Mutating a nanobody against a polymerase nucleotidyl transferase domain

The surface this nanobody covers combines a helical patch of aromatic and aliphatic side chains, strands bearing aspartates, and neighbouring loops. It belongs to a polymerase nucleotidyl transferase domain-containing protein from Candidatus Marsarchaeota. All structures and binding changes here are computed by a model, not measured.

Target sequence: MEPLRTLKTLKAWRSLVDTIKTELKEHFEEMYVYGSVLTGRLTGSSDIDVILVCTNCNVTQAKIMAYQIIEKKIGYENSLLFDITVIKYENKHKPPYLWLLKGAQRIF

Starting nanobody: QVQLQESGGGLVQPGGSLRLSCAASGFTFRQSADSWVRQAPGEGREWVSTIITPIDEPYYADSVKGRFTIARDNVKNTLYLLMDSLKSDDTAVYYCARHEIDDPDNEYWGQGTQVTVSS

Predicted starting complex, target first:
Amino acid sequence: MEPLRTLKTLKAWRSLVDTIKTELKEHFEEMYVYGSVLTGRLTGSSDIDVILVCTNCNVTQAKIMAYQIIEKKIGYENSLLFDITVIKYENKHKPPYLWLLKGAQRIF
Amino acid sequence: QVQLQESGGGLVQPGGSLRLSCAASGFTFRQSADSWVRQAPGEGREWVSTIITPIDEPYYADSVKGRFTIARDNVKNTLYLLMDSLKSDDTAVYYCARHEIDDPDNEYWGQGTQVTVSS
Repeated sequence: MEPLRTLKTLKAWRSLVDTIKTELKEHFEEMYVYGSVLTGRLTGSSDIDVILVCTNCNVTQAKIMAYQIIEKKIGYENSLLFDITVIKYENKHKPPYLWLLKGAQRIF
Repeated sequence: QVQLQESGGGLVQPGGSLRLSCAASGFTFRQSADSWVRQAPGEGREWVSTIITPIDEPYYADSVKGRFTIARDNVKNTLYLLMDSLKSDDTAVYYCARHEIDDPDNEYWGQGTQVTVSS
């Protein structure tokens, strides 16, 4: 993906998130976006940084499933823009998530 | 296996500036949260700033936005906190911390460096 096309896509990150969030909500309790997409300081190497919160899940399997959902909904090339972290509910109140989520935008 | 060592603290007048350094040795993670946390006498720990590496995405507490800048030199494996417009409320021991984003139980802390802002 060319850098200018990537920046244009990153600026439209809310549309991508809106497309994927309904199916992700079927599997995760909460979803947050953080990072440079919120501040607007974007480069061609920037990501859409996401935290997904689950209860009683296998984190590794849940992360794989999240990427599969994203790829299905917005295609492989756009899915590469996402950096997914899955955490269990009890960890959202521990560092570093305790700190990161203060500046994050809650999607659901 | 990871060791963190802060330096650069000291005594400074209000309105002054300091640069703190946190040198890291040992293993690096694919993606980490490198943080500054401070503790004033008789207070709990207060989060100051975090940068996500290697992407270098900075986050700041409201109390320091616009005055402090977090930065990282990935070649030297060194975290910085550039503190401008210092106030007496910034007086604290400043700690650096490193957490693995995918496994937060992998956490490491430095020993702290004293910053004192006084006339």

Residues are numbered sequentially along each chain, without an antibody scheme. At the start, nanobody residues S35, V37, W47, H99 and W109 gather around target W99, while CDR2 reaches target L100 and the loop from Y34 to S36. Each mutation is made in the nanobody, on the best design so far, called the parent sequence.

1. Q: Nanobody E57 hydrogen-bonds to target S36 but lies near the like-charged target D49. What does E57H do? A: It is predicted to be neutral, and the parent sequence stays. Histidine bonds to the backbone of target G35 and rests against G35, S36 and T39, so one set of loop contacts may simply replace another.

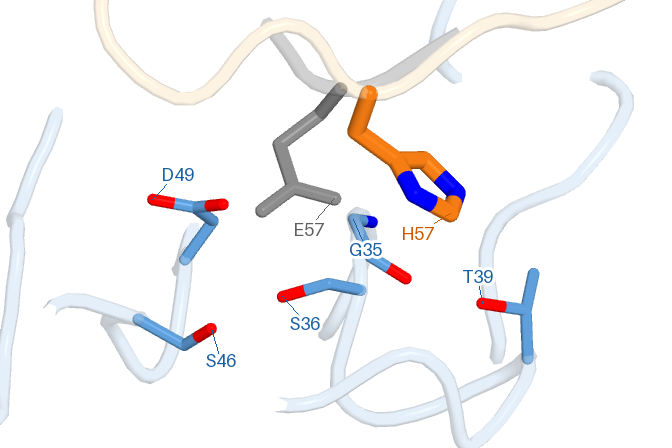
E57H, with the old side chain gray, the new one orange, and target residues including G35, S36 and T39 blue. Each close-up shows one of several predicted models, with close polar atoms joined by dashes; the discussion ignores those that don't recur across predictions.

2. Q: In CDR3, I101 lies against target T85, and its backbone bonds to target Y97. How does I101E fare? A: Computed binding goes down. The mutant cannot be placed reliably on the target, but partly burying a charge where a hydrophobic group sat is a plausible cost.

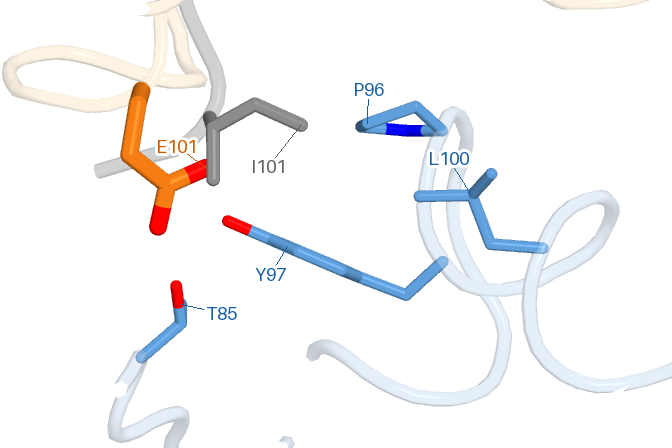
I101E laid onto the parent's pose, with target T85, P96, Y97 and L100.

3. Q: Next door, D102 only grazes target K63, T85 and Y97. What follows from D102N? A: The mutation is predicted to diminish binding, and no dependable pose emerges. Asparagine keeps the size but drops the charge, suggesting that attraction to target K63 matters even without close contact.

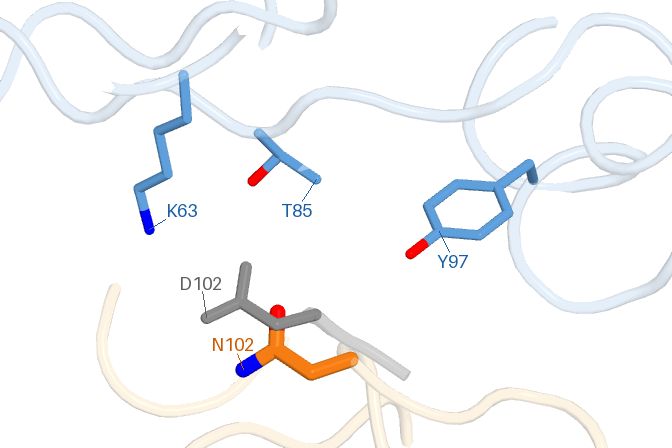
D102N beside target K63, T85 and Y97.

4. Q: S35 of CDR1 touches target W99. What happens with the larger, hydrophobic side chain of S35L? A: The modelled interaction gets weaker, leaving the binding geometry uncertain. Leucine often suits a tryptophan neighbour, but there may be too little room among the nanobody residues already surrounding this ring.

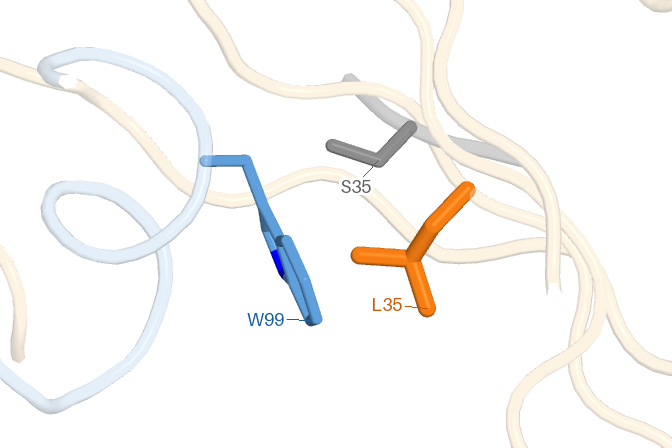
S35L next to target W99.

5. Q: E100 in CDR3 makes only glancing contact with target Y97. What does shortening it, in E100D, do? A: Computed binding goes up, and this mutant becomes the parent sequence. Aspartate still hardly meets the target. Elsewhere, nanobody R30 gains a salt bridge to target D83, and Q31 a hydrogen bond to target Y34. Nanobody E57 trades a bond to target S36 for one to T39 and leaves the vicinity of D49. The benefit is probably indirect, perhaps through loop shape.

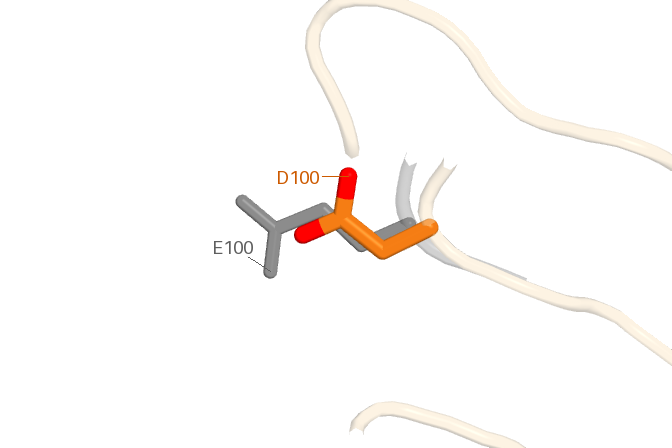
E100D, with no target residue near enough to draw.

6. Q: H99 in CDR3 sits against target P95, P96 and W99. What is the effect of H99Q? A: It is predicted to destabilize the complex severely, and the model finds no trustworthy arrangement. Glutamine can hydrogen-bond much as histidine does, so the flat ring, fitting against prolines and a tryptophan, is likely what is missed.

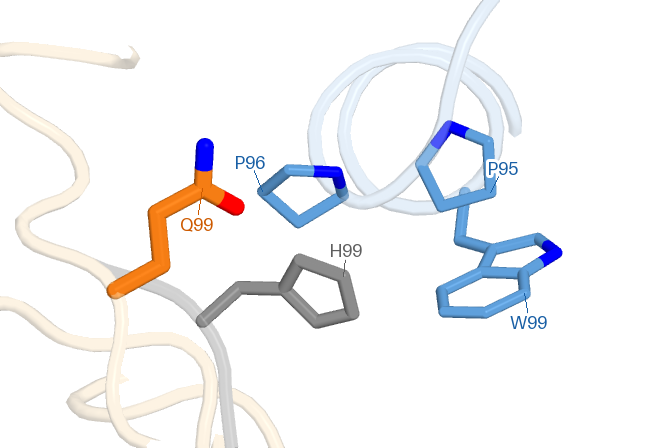
H99Q with target P95, P96 and W99.

7. Q: Return to nanobody D102, at the fringe of target K63, T85 and Y97. What about D102E? A: Computed binding is about unchanged, so aspartate stays. The longer glutamate forms a salt bridge with target K63, to no clear advantage. Taken with D102N, this suggests that negative charge matters more than reach.

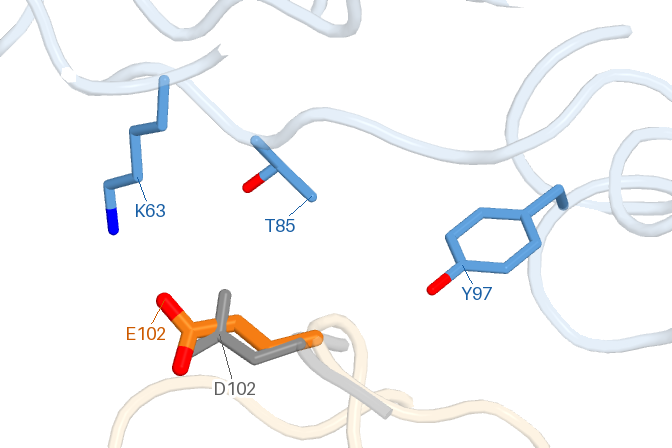
D102E near target K63, T85 and Y97.

8. Q: Nanobody D100 just brushes target Y97. How does D100V compare? A: It is predicted to be deleterious. Valine makes no lasting target contact. New contacts appear elsewhere, including a salt bridge from nanobody D102 to target K63, but the CDR1 links from R30 to target D83 and from Q31 to target Y34 disappear. Again, position 100 seems to act from a distance.

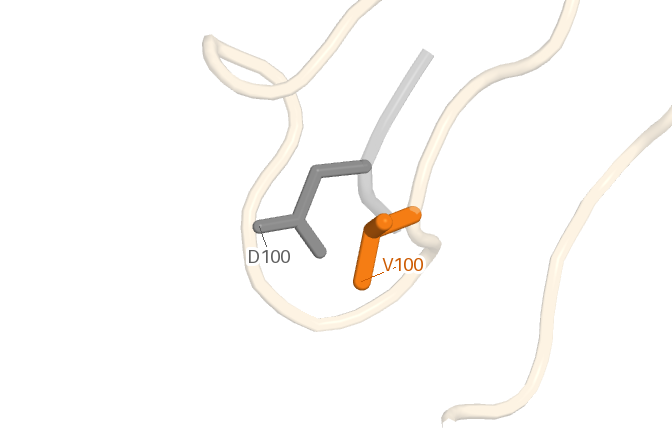
D100V, with no target residue within drawing range.

9. Q: R30 in CDR1 pairs with target D83 while lying near the positive target K63. What does R30Y bring? A: The modelled interaction weakens. Tyrosine finds no steady partner, and nanobody Q31 loses its bond to target Y34. The salt bridge appears to be worth more than relief from the nearby like charge.

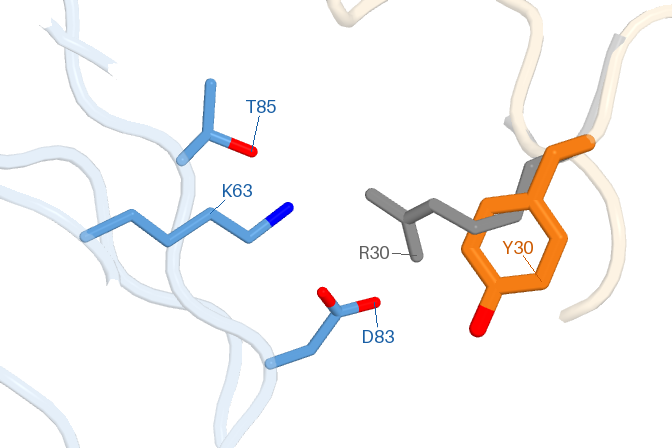
R30Y with target K63, D83 and T85.

10. Q: Y59 in CDR2 leans on target L100 and G103. Where does Y59K lead? A: It is predicted to boost binding and is carried forward. Lysine keeps contact with target L100 and hydrogen-bonds to the backbones of L100 and K102. Its amine probably suits the carbonyls at this helix end, while its hydrocarbon stem preserves packing. Nanobody E57 also gains a bond to the target G35 backbone, and I101 now reaches target L100.

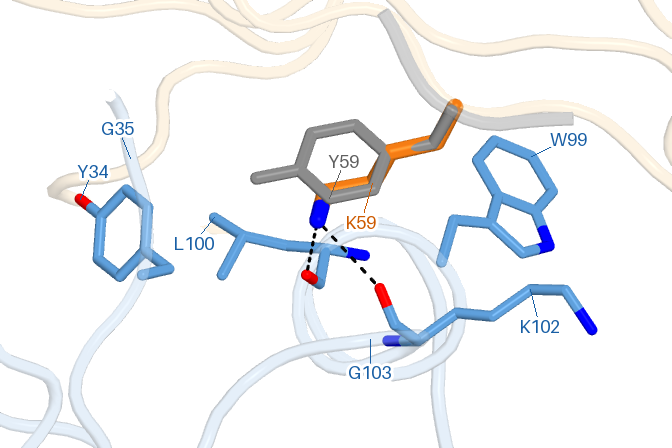
Y59K among target residues including L100, K102 and G103.

11. Q: P104 in CDR3 rests on target Y97. What comes of P104L? A: Computed binding falls sharply. Leucine touches target N91, K94 and Y97, but the nanobody shifts and loses its CDR1 links to target D83 and Y34. Proline's rigidity may hold the loop in a shape that extra local contacts cannot make up for.

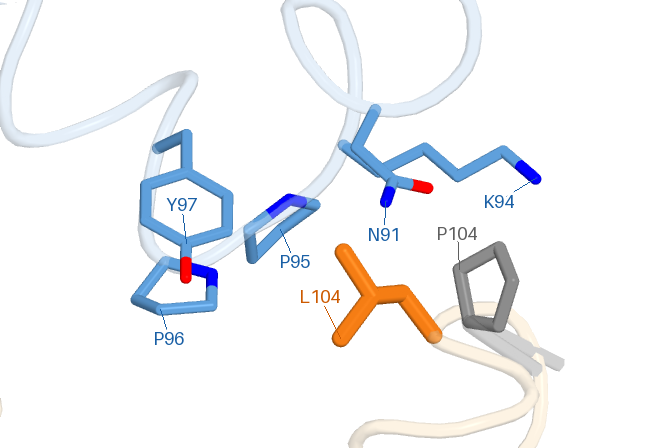
P104L with target N91, K94 and Y97, the parent overlaid on the new pose.

12. Q: Nanobody I101 now contacts target T85 and L100, with its backbone bonded to target Y97. How does I101Y do? A: This mutation is predicted to destabilize the complex. Tyrosine keeps the backbone bond, contacts target V59, T85 and Y97, and bonds to the backbone of V86. However, the pose moves and the same CDR1 links break, perhaps to accommodate the larger ring.

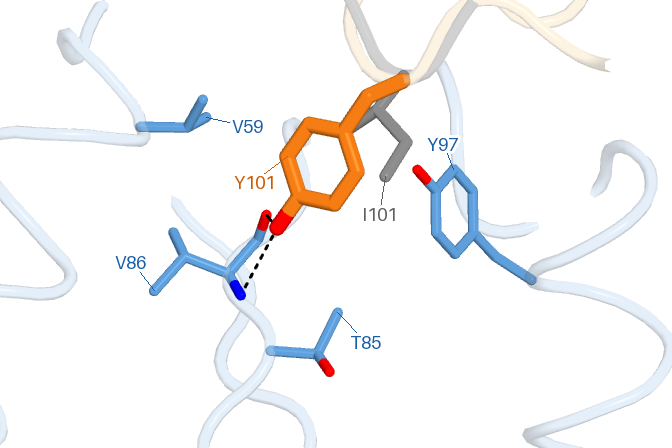
I101Y with target V59, T85, V86 and Y97, the parent overlaid on the new pose.

13. Q: E57 in CDR2 now touches target G35 and bonds to its backbone. What does E57Q do? A: The modelled interaction gets much weaker. The nanobody repositions, losing those CDR1 links and leaving glutamine only skimming target K63, Y67 and D83. Lost charge alone is a doubtful explanation, since histidine is tolerated in the starting sequence. The contacts do not reveal why glutamine differs.

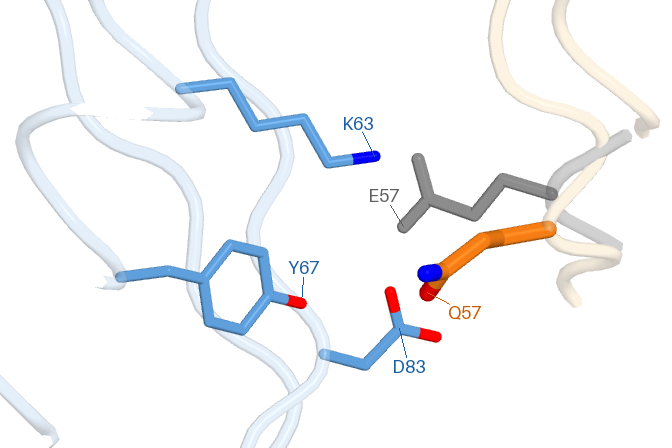
E57Q with target K63, Y67 and D83, the parent overlaid on the new pose.

14. Q: Also in CDR2, I55 lies against target Y34 and D49. What is expected of I55T? A: It is predicted to be strongly deleterious. Threonine meets target D83 instead, in a displaced pose that again lacks the CDR1 links. The smaller, more polar side chain probably cannot supply isoleucine's packing against the target's tyrosine.

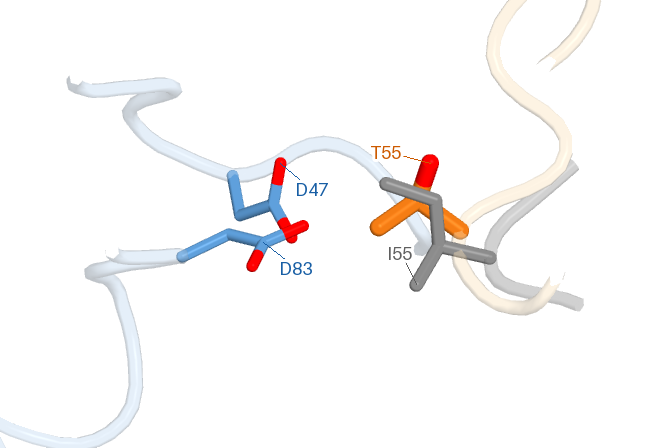
I55T with target D47 and D83, the parent overlaid on the new pose.

15. Q: I101V trims one carbon from the CDR3 side chain that touches target T85 and L100. What is the result? A: Computed binding drops. Valine retains the backbone bond to target Y97 but loses both packing contacts, and the nanobody shifts, giving up its CDR1 links. With glutamate and tyrosine also disfavored, the site seems to need a hydrophobic group of about isoleucine's size.

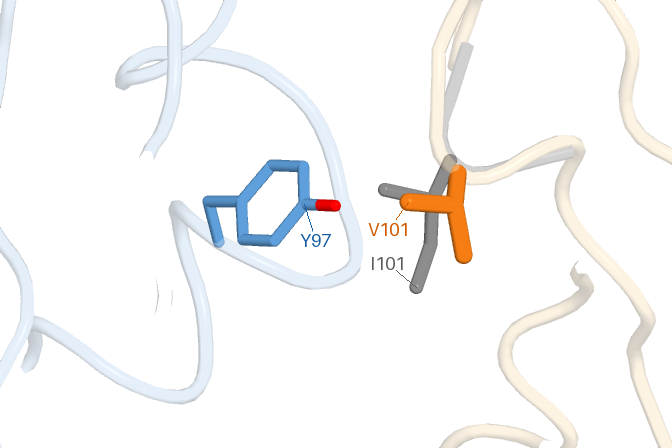
I101V with target Y97, the parent overlaid on the new pose.

16. Q: Q31 in CDR1 hydrogen-bonds to target Y34. What happens with Q31K? A: It is predicted to stabilize the complex, and the mutation is kept. Lysine preserves that bond and adds salt bridges to target D49 and D83. A positive charge shared between two acidic groups is the likely source of the gain.

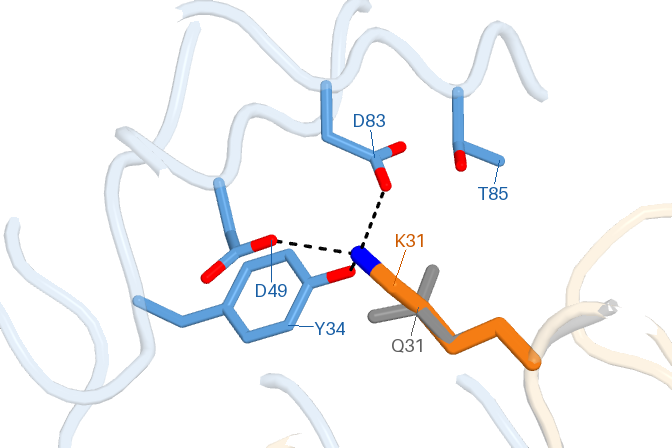
Q31K with target Y34, D49, D83 and T85.

The best design carries E100D, Y59K and Q31K. Its interface is modelled with confidence, and its predicted binding is far stronger than that of the starting nanobody.

Final nanobody: QVQLQESGGGLVQPGGSLRLSCAASGFTFRKSADSWVRQAPGEGREWVSTIITPIDEPKYADSVKGRFTIARDNVKNTLYLLMDSLKSDDTAVYYCARHDIDDPDNEYWGQGTQVTVSS

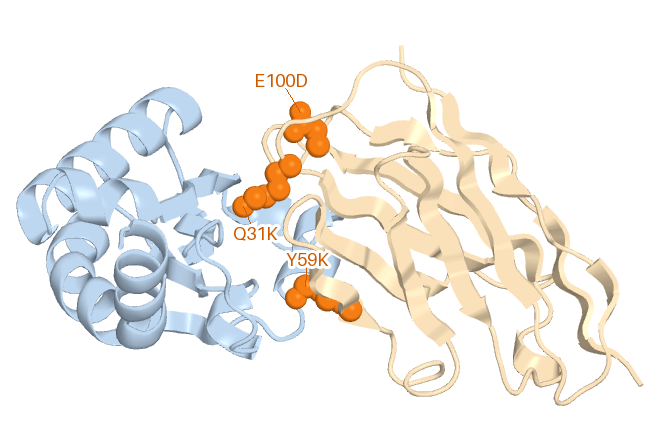
The final complex, with the target pale blue, the nanobody pale orange, and side chains that differ from the start as orange spheres.

What, then, does this target want from a binder? The predictions favor positive side chains at nanobody positions 30 and 31, with arginine facing target D83 and lysine bridging target D49 and D83. They also favor lysine at 59, bonding to the backbone of target L100 and K102.

For packing, they favor a histidine ring at nanobody position 99 against target P95, P96 and W99, a small residue at 35, and proline at 104 against target Y97. Isoleucine suits both 55, against target Y34, and 101, between target T85 and L100. Around the edges, the preferred nanobody residues are aspartate at 100, either acid at 102, and glutamate at 57, where histidine is tolerated in the starting sequence but glutamine is costly in a later one.

The predictions argue against crowding target W99, resizing or charging nanobody I101, and gaining local contacts at the expense of the overall pose. Many disfavored mutants lose the CDR1 links to target D83 and Y34, so a new contact is best judged alongside what happens across the rest of the interface.